# Fitting a nanobody to the phosphatase PhoE

A largely helical surface that mixes charged, polar and oily side chains poses a chemical problem: a binder must cover nonpolar groups while compensating polar ones for the water they lose. Here that surface belongs to the broad specificity phosphatase PhoE from Nocardiopsis, and the sequence may represent just one domain.

Target sequence: MSEQPVVQPLEAPLIPRPDPNPTTLRAAVAQVAPSRLKEFDTSLLEASTKAQANQSIGPLWLFCRSWAQKVQVQRYPDVARRLDEMVARVEQGHSESIEALTEVSRILAWADAELDK

Starting nanobody (VHH): QVQLVESGGGLVQAGGSLRLSCAASGSLTDNPIMGWYRQAPGKQRELVAAITSSGRTDYGDFVKGRFTISRGNAKNTVYLQMNSLSVEDTAVYYCAAWDISEYGSVTLYWGQGTQVTVSS

In silico complex, binder last:
């Protein structure tokens, strides 16, 4: 149905959208989500190891796409906060979870679509 | 990483039934939250059903008891049993998996979709 609300951040982003490469993305994570730097570094090592094993850039491309999406959310504090609230509701498993799952998917789809603009 | 493969879609007459299947390959956490979404032409993708890691289920209001989501015996496999289908259920149905990291971050994986067409 075309009536679902479009995600509309309330404020300007904290940083411009970074280019989707590991160096630039890491700098962005350090600025907008420093608590996730360990996760970033671990994921980069895993993706790099898979890329070497597969002789393919694919795992690194997927890593960069995934973290670009995360940064797209995190660069908008109001969007990031709403995502965190909805994820917490999904994990609780109570009767409100279907609405939270819908909102989580809406936010993540918005972030993914913005990467293509 | 993770690939989701749907099957079981097709053409069915109104009032009929279909069973959709989805298998995930690759590394997901144990018992990820999984679900089904659908998207009709010109409409937004909407959640049909979800099953949590503990096995709790939730459904979109439009389901009204007609569909049942369940996990399969194989790890990271889900089914959607769809009964009493109507023309309004015509859509591409997507399997989805939410992978929630120990840091609380969420990655949503999508399948390629399977077409369900209900003829009147």
């Amino acid at each position: 149905m075309s009536e679902q609300p479009v995600v509309q951040p309330l404020e300007a982003p904290l940083i411009p959208r970074p280019d989707p490469n590991p160096t630039t993305l890491r700098a962005a994570v350090a600025q907008v989500a420093p608590s996730r730097l360990k996760e970033f570094d671990t994921s980069l090592l895993e993706a790099s190891t898979k890329a070497q094993a597969n002789q393919s850039i694919g795992p690194l491309w997927l890593f960069c796409r995934s973290w670009a999406q995360k940064v797209q959310v995190q660069r908008y504090p109001d969007v990031a906060r709403r995502l965190d609230e909805m994820v917490a509701r999904v994990e609780q498993g109570h009767s409100e979870s279907i609405e939270a799952l819908t909102e989580v998917s809406r936010i993540l789809a918005w972030a993914d679509a913005e990467l293509d603009k | 990483q993770v690939q989701l493969v749907e099957s079981g879609g097709g053409l069915v007459q109104a009032g009929g039934s279909l069973r959709l299947s989805c298998a995930a390959s690759g590394s997901l956490t144990d018992n990820p939250i999984m679900g089904w979404y659908r998207q009709a032409p010109g409409k937004q993708r909407e959640l049909v059903a979800a099953i949590t890691s503990s096995g709790r289920t939730d459904y979109g209001d439009f389901v009204k008891g007609r569909f049942t989501i369940s996990r399969g015996n194989a790890k990271n496999t889900v089914y959607l049993q769809m009964n009493s289908l109507s023309v309004e259920d015509t859509a591409v149905y997507y399997c989805a998996a939410w992978d929630i990291s120990e840091y609380g971050s969420v990655t949503l994986y999508w399948g390629q979709g399977t077409q369900v067409t209900v003829s009147s």

All structures and binding changes here are computational predictions, not observations. Numbering is sequential along each chain and follows no antibody scheme. Each design is built on and compared with the best so far, called the reference. The first reference is the starting nanobody, which has no reliably predicted position on the target.

## R56K

Q: What happens when binder R56 in CDR2 becomes lysine?

A: Predicted affinity is about unchanged, and the edit is not kept. K56 preserves the positive charge, lies against target G93 and hydrogen-bonds to its backbone. The uncertain starting pose prevents a comparison with arginine's contacts.

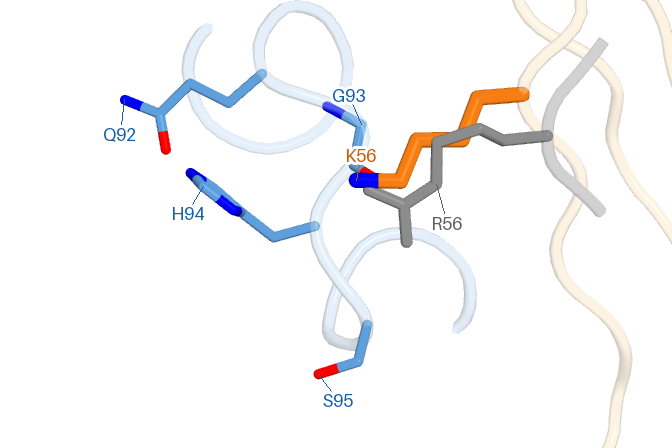
R56K beside target Q92, G93, H94 and S95, with the old side chain gray, the new one orange and target residues blue. Throughout, dashed lines are the polar contacts of just the one model drawn; some don't hold up in repeat predictions, and the text doesn't count them.

## S105A

Q: How does the design fare with alanine for binder S105 in CDR3?

A: It ranks lower. The edit removes a hydroxyl and perhaps a hydrogen bond, but neither version is placed firmly enough to show this.

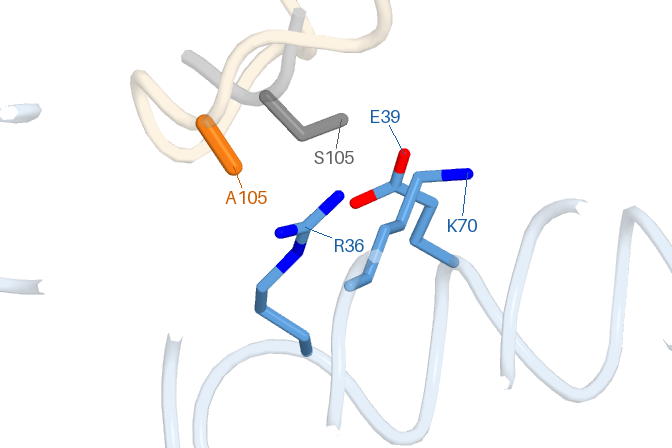
S105A with target R36, E39 and K70.

## S101H/T107Q

Q: What follows from putting histidine at 101 and glutamine at 107 in CDR3?

A: Predicted affinity decreases. Small hydroxyl-bearing residues give way to larger polar ones, but the pose remains uncertain and neither edit can be singled out.

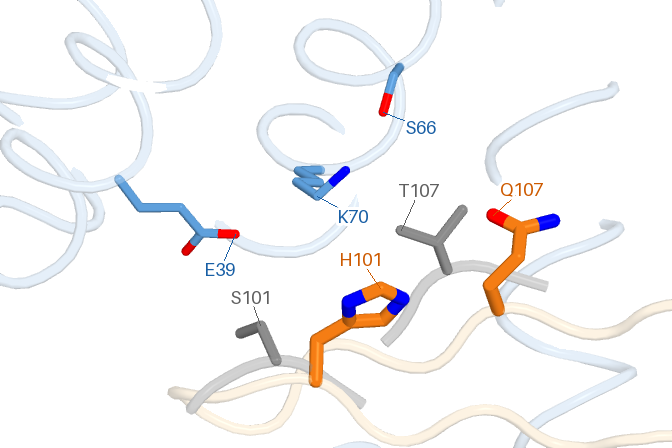
S101H/T107Q with target E39, S66 and K70.

## S101R/Y103M

Q: What if CDR3 takes arginine at 101 and methionine at 103?

A: The design ranks about level with the reference, which stays. Binder R101 finds no lasting partner on the target, and M103 only grazes target D84, so neither appears to offer much.

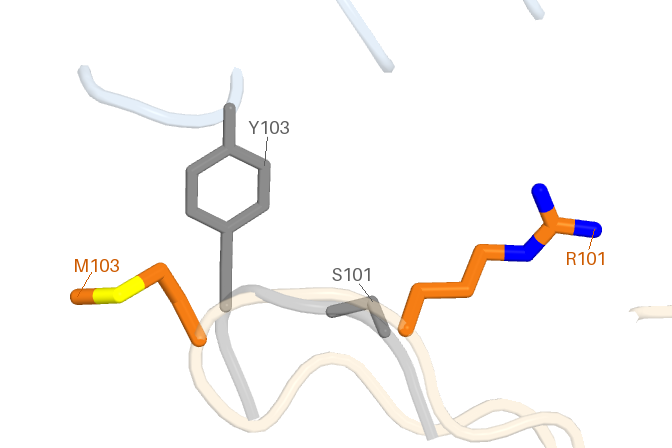
S101R/Y103M, with the old binder laid onto the new pose and no target residue near enough to draw.

## I100N

Q: How does asparagine compare with binder I100 in CDR3?

A: Predicted affinity is lower. A polar amide replaces a branched hydrocarbon, but without a dependable pose no contact explains the result.

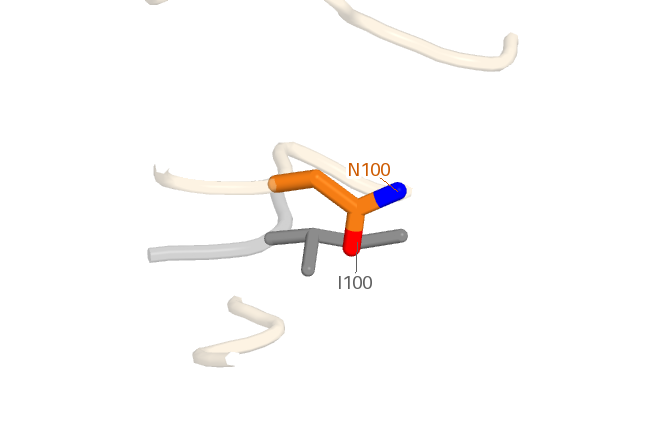
I100N, with the old binder overlaid on the new pose and no target residue within drawing range.

## S101F

Q: What does an aromatic ring do in place of binder S101?

A: The edit is expected to reduce affinity. Phenylalanine adds bulk and removes a hydroxyl, and the unresolved pose leaves open which matters.

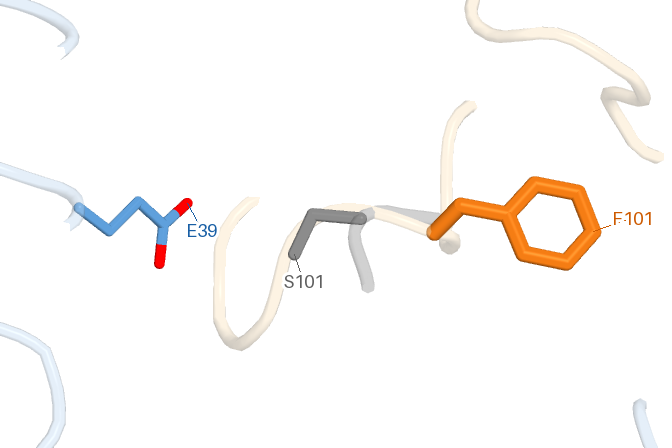
S101F beside target E39.

## D58Q/V106W

Q: What comes of pairing glutamine at 58 in CDR2 with tryptophan at 106 in CDR3?

A: The pair ranks lower than the starting nanobody. One edit removes a negative charge and the other adds a large ring system. Their effects cannot be separated, and there are no trustworthy contacts to interpret.

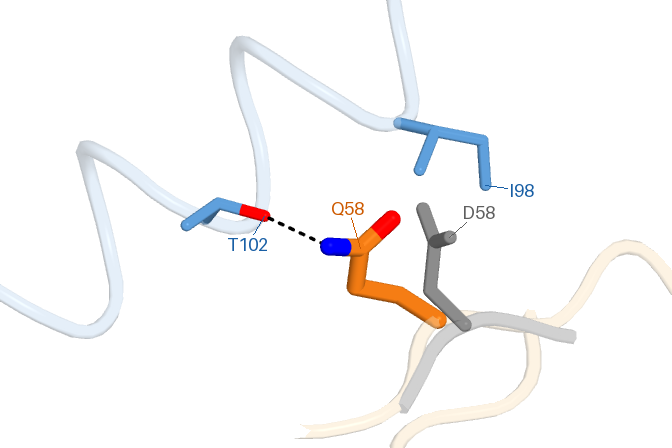
D58Q with target I98 and T102, the old binder laid onto the new pose.

## D58F

Q: What happens when binder D58 in CDR2 becomes phenylalanine?

A: Predicted affinity rises sharply, and this design becomes the reference. The nanobody now has a well-defined pose, with F58 resting against target G93 and S97. Glycine leaves its backbone accessible, so a flat ring can plausibly lie there without the cost of burying aspartate's charge.

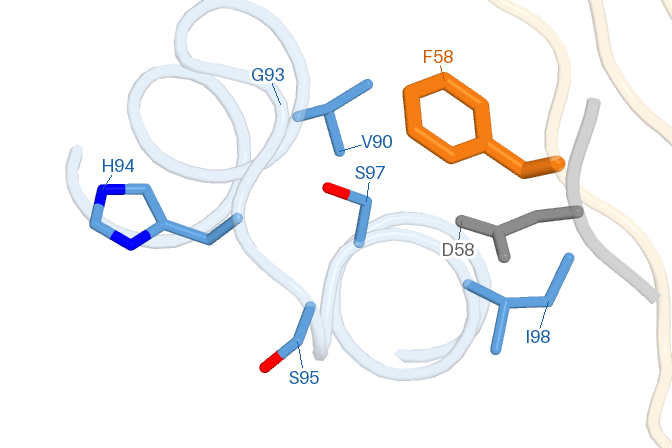
D58F with target V90, G93, H94, S95, S97 and I98.

## I100L

Q: How does the design respond when binder I100 becomes its isomer, leucine?

A: It ranks far lower. I100 lightly touches target V87 and E91, whereas L100 sits against E91. Binder V106 gains contact with target L83, but binder N31 loses its hydrogen bond to target E91, and binder S105 its contact with target K70. Moving a methyl branch seems enough to disturb the surrounding loops.

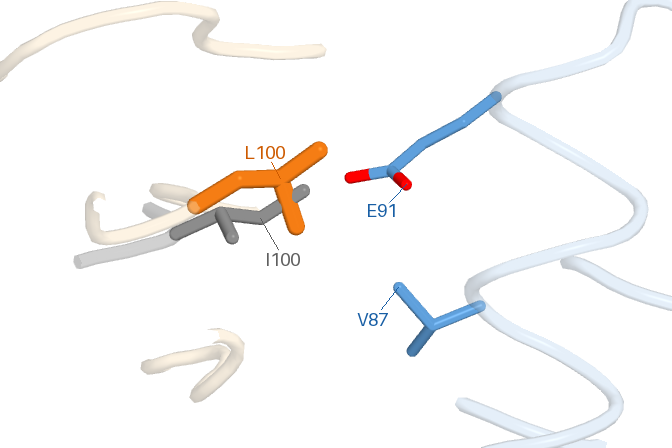
I100L with target V87 and E91.

## S101T/S105E

Q: What if the CDR3 serines at 101 and 105 become threonine and glutamate?

A: Predicted affinity falls steeply. In the reference both serines hydrogen-bond to target E39, and binder S105 also lies against target R36 and K70. The variant has no reliable pose. Repulsion between the new glutamate and E39 is plausible, though threonine's extra methyl may also contribute.

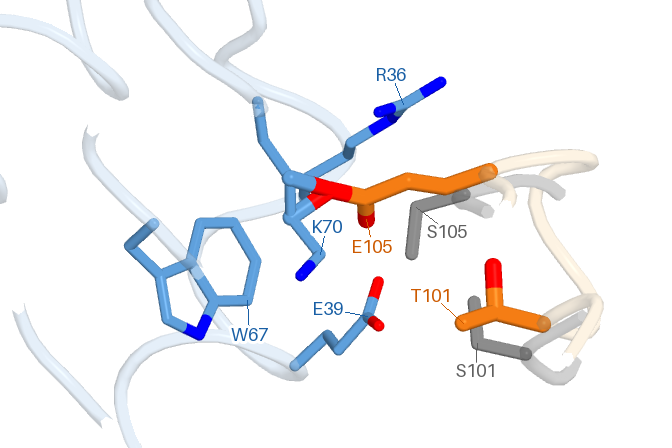
S101T/S105E with target R36, E39, W67 and K70.

## V106W

Q: What does tryptophan at binder position 106 do as a single edit?

A: It is expected to reduce affinity greatly. V106 makes a nonpolar contact with target L108, while the variant cannot be placed with confidence. The indole is probably too large for the space valine occupies.

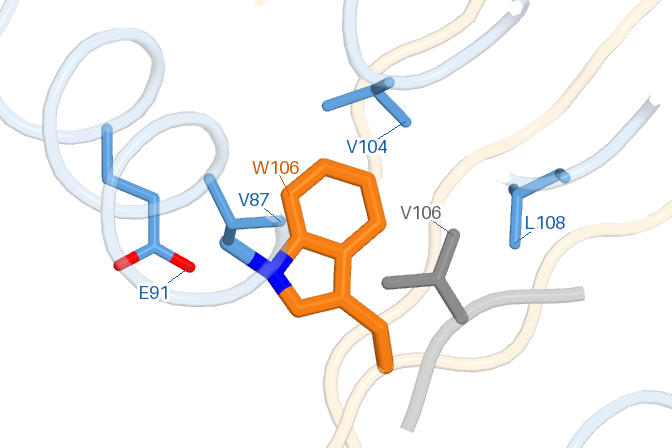
V106W with target V87, E91, V104 and L108.

## S101K

Q: How does a positively charged lysine fare in place of binder S101?

A: Predicted affinity is far lower. Serine hydrogen-bonds to target E39, and with lysine the whole pose becomes uncertain. Lysine could in principle pair with glutamate, so the result suggests that fit matters more here than opposite charge.

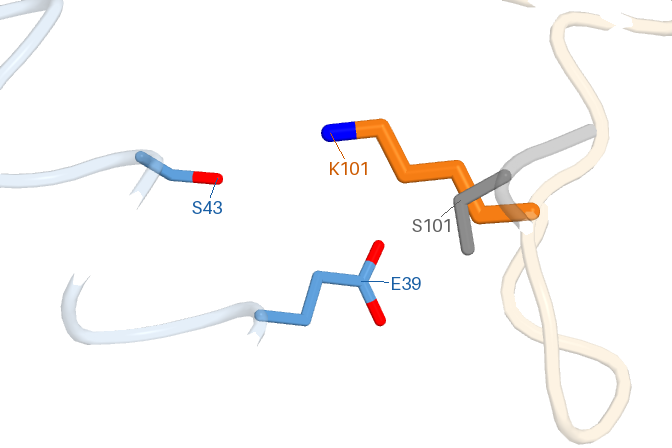
S101K with target E39 and S43, the variant laid onto the earlier design's pose.

## A50M

Q: What follows from lengthening binder A50 in CDR2 to methionine?

A: The design ranks much lower. Alanine only brushes target L101; methionine contacts it more fully, but the nanobody shifts. Binder Y37 gains packing against target S105, and binder W98 against target V104 and S105. Meanwhile binder N31, I33 and Q44 lose contacts with target E91, V90 and Q4, respectively. The added bulk apparently improves local packing at the expense of the wider fit.

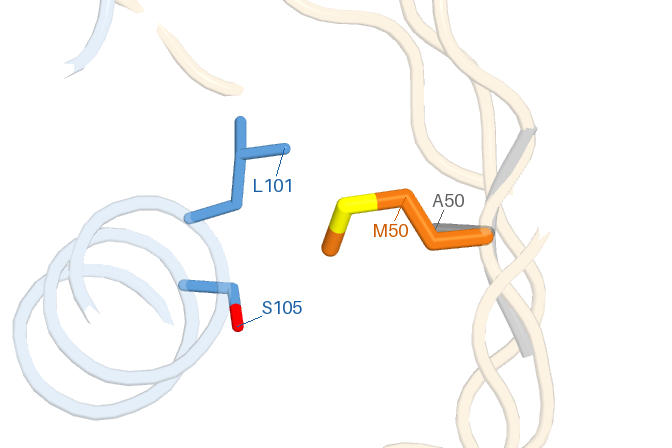
A50M with target L101 and S105, the old binder laid onto the new pose.

## F58E

Q: What happens when binder F58 becomes glutamate?

A: Predicted affinity decreases greatly. The ring's packing against target G93 and S97 gives way to a hydrogen bond with S97 and contact with target I98. Binder R56 also bonds to S97, and binder Y37 meets target S105, but binder N31, Q44 and S105 lose contacts with target E91, Q4 and R36, respectively. As with aspartate, an acid seems a poor substitute for the ring, even with new hydrogen bonds.

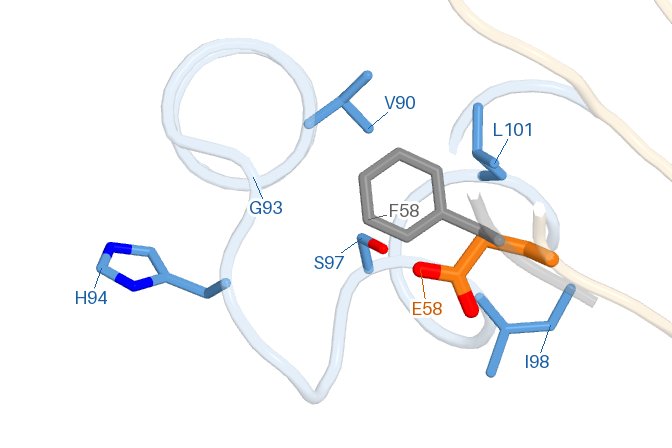
F58E with target V90, G93, H94, S97, I98 and L101.

## I100N/Y103K

Q: How does CDR3 fare with asparagine at 100 and lysine at 103?

A: This design ranks far lower. Binder N100 trades light contact with target V87 and E91 for a hydrogen bond to E91. Binder Y103 lies along target K38 and E39, whereas K103 has no steady partner. The pose moves, and binder Q1, N31 and I33 lose contacts with target P59, E91 and V90, respectively. Either edit, or both, could be responsible.

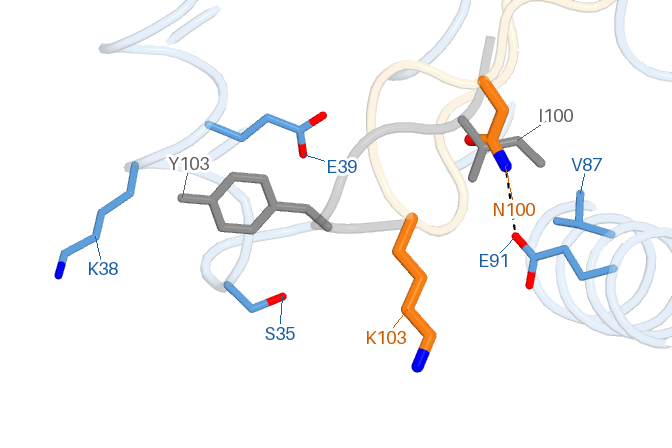
I100N/Y103K with target S35, K38, E39, V87 and E91.

## R56K/S105T

Q: What comes of combining lysine at 56 in CDR2 with threonine at 105 in CDR3?

A: Predicted affinity increases, and both edits join D58F in the reference. Binder T105 keeps serine's hydrogen bond to target E39 and its packing against R36 and K70, while adding a hydrogen bond to R36 and packing against E39. Binder R56 bonds to the backbone of target E91 and rests on G93, whereas K56 only skims Q92 and G93. Binder Q1 loses its packing against target P59.

Threonine is the likelier source of the gain, since it adds surface while keeping the hydroxyl. R56K alone makes little difference, but that comparison uses the starting nanobody and does not settle the credit here.

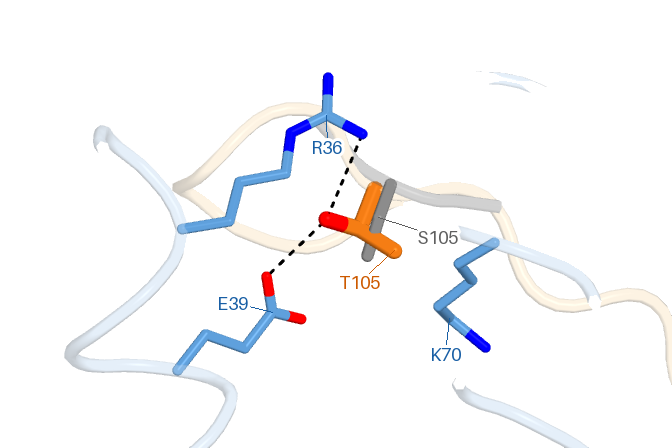
S105T with target R36, E39 and K70.

## L108Q

Q: What if binder L108 in CDR3 becomes glutamine?

A: The edit is expected to enhance affinity and is carried into the reference. Leucine touches target S105 and L108. Glutamine gives up contact with the target's leucine but stays against its serine and hydrogen-bonds to it. An amide plausibly suits that hydroxyl better than a hydrocarbon does.

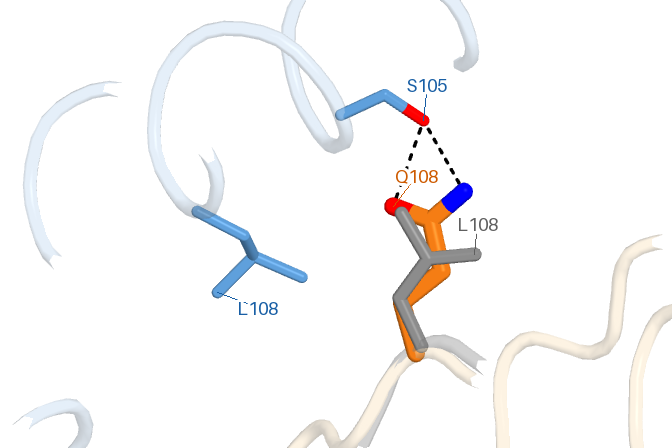
Binder edit L108Q with target S105 and L108.

## I33L/I100F

Q: How do leucine at 33 in CDR1 and phenylalanine at 100 in CDR3 compare with the isoleucines?

A: Predicted affinity falls a long way. In the reference, binder I33 nestles against target V90 and L101, and binder I100 against target V87. The variant has no dependable pose. Both replacements remain hydrophobic, which points to shape or size, although neither edit is isolated.

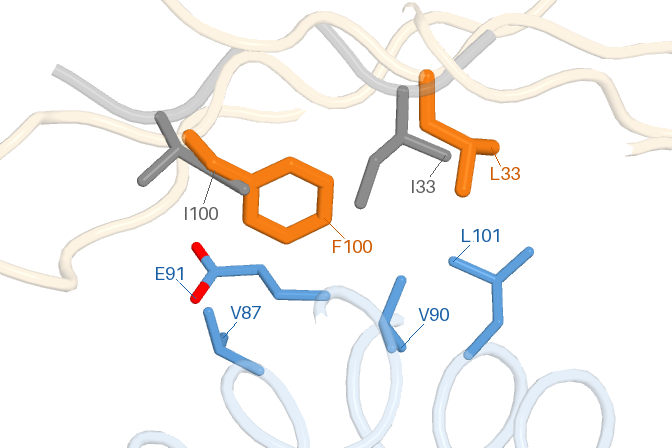
I33L/I100F with target V87, V90, E91 and L101.

## S101V

Q: What does valine do in place of binder S101?

A: The design ranks far lower, and the reference stays. Valine cannot make serine's hydrogen bond to target E39 and hardly reaches that residue. Binder Y103 loses its backbone hydrogen bond to target R36 and its packing against E39, and binder Y37 loses its bond to target S105. Binder V106 gains contact with target L108. The serine hydroxyl probably helps hold CDR3 in position.

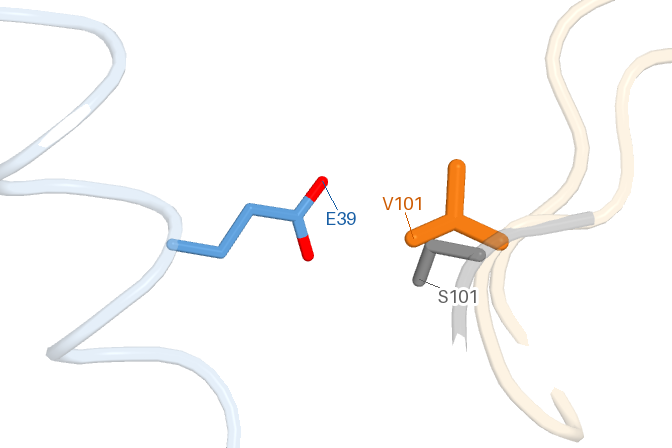
S101V beside target E39.

## R56K/D58F/S105T/L108Q

The best design overall carries these four edits. It ranks far higher than the starting nanobody, and its interface is predicted with confidence.

Final sequence: QVQLVESGGGLVQAGGSLRLSCAASGSLTDNPIMGWYRQAPGKQRELVAAITSSGKTFYGDFVKGRFTISRGNAKNTVYLQMNSLSVEDTAVYYCAAWDISEYGTVTQYWGQGTQVTVSS

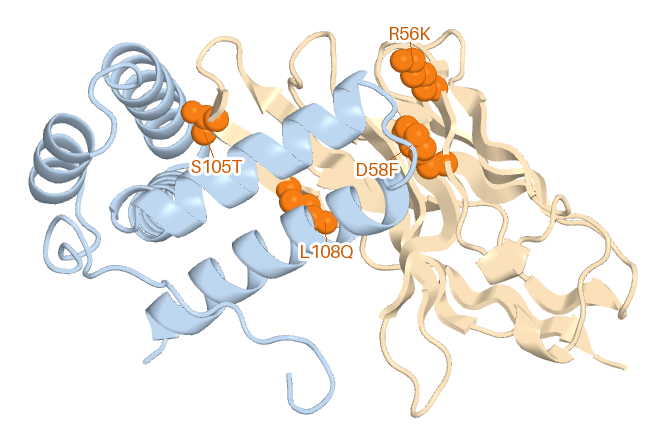
The whole final complex, with the target pale blue, the binder pale orange and the side chains changed by R56K/D58F/S105T/L108Q as orange spheres.

## What this target wants from a binder

The predictions favor an aromatic ring at binder position 58, where phenylalanine covers target G93, S97 and I98 and gives the largest gain. Across the nonpolar face they favor keeping the existing shapes: binder I33 against target V90 and L101, binder I100 against target V87, and binder V106 against target L83. Binder L47, T52 and W98 add packing, though no edit tests them.

Around target R36, E39 and K70, the predictions favor small hydroxyl-bearing residues, with serine at binder 101 and probably threonine at 105, while binder Y103 lies along target K38 and E39. Target S105 appears to suit hydrogen-bonding partners, supplied by binder Q108, Y37 and W98. Binder K56 bonds to the backbone of target Q92 in the final model, but has no demonstrated benefit of its own.

On the binder, the predictions argue against an acid at 58, added bulk at 50 or 106, a reshaped side chain at 100, and loss of the hydroxyl at 101 or 105. They favor edits that add a contact while preserving the surrounding fit, since several designs gain a hydrogen bond or closer packing and still rank far lower.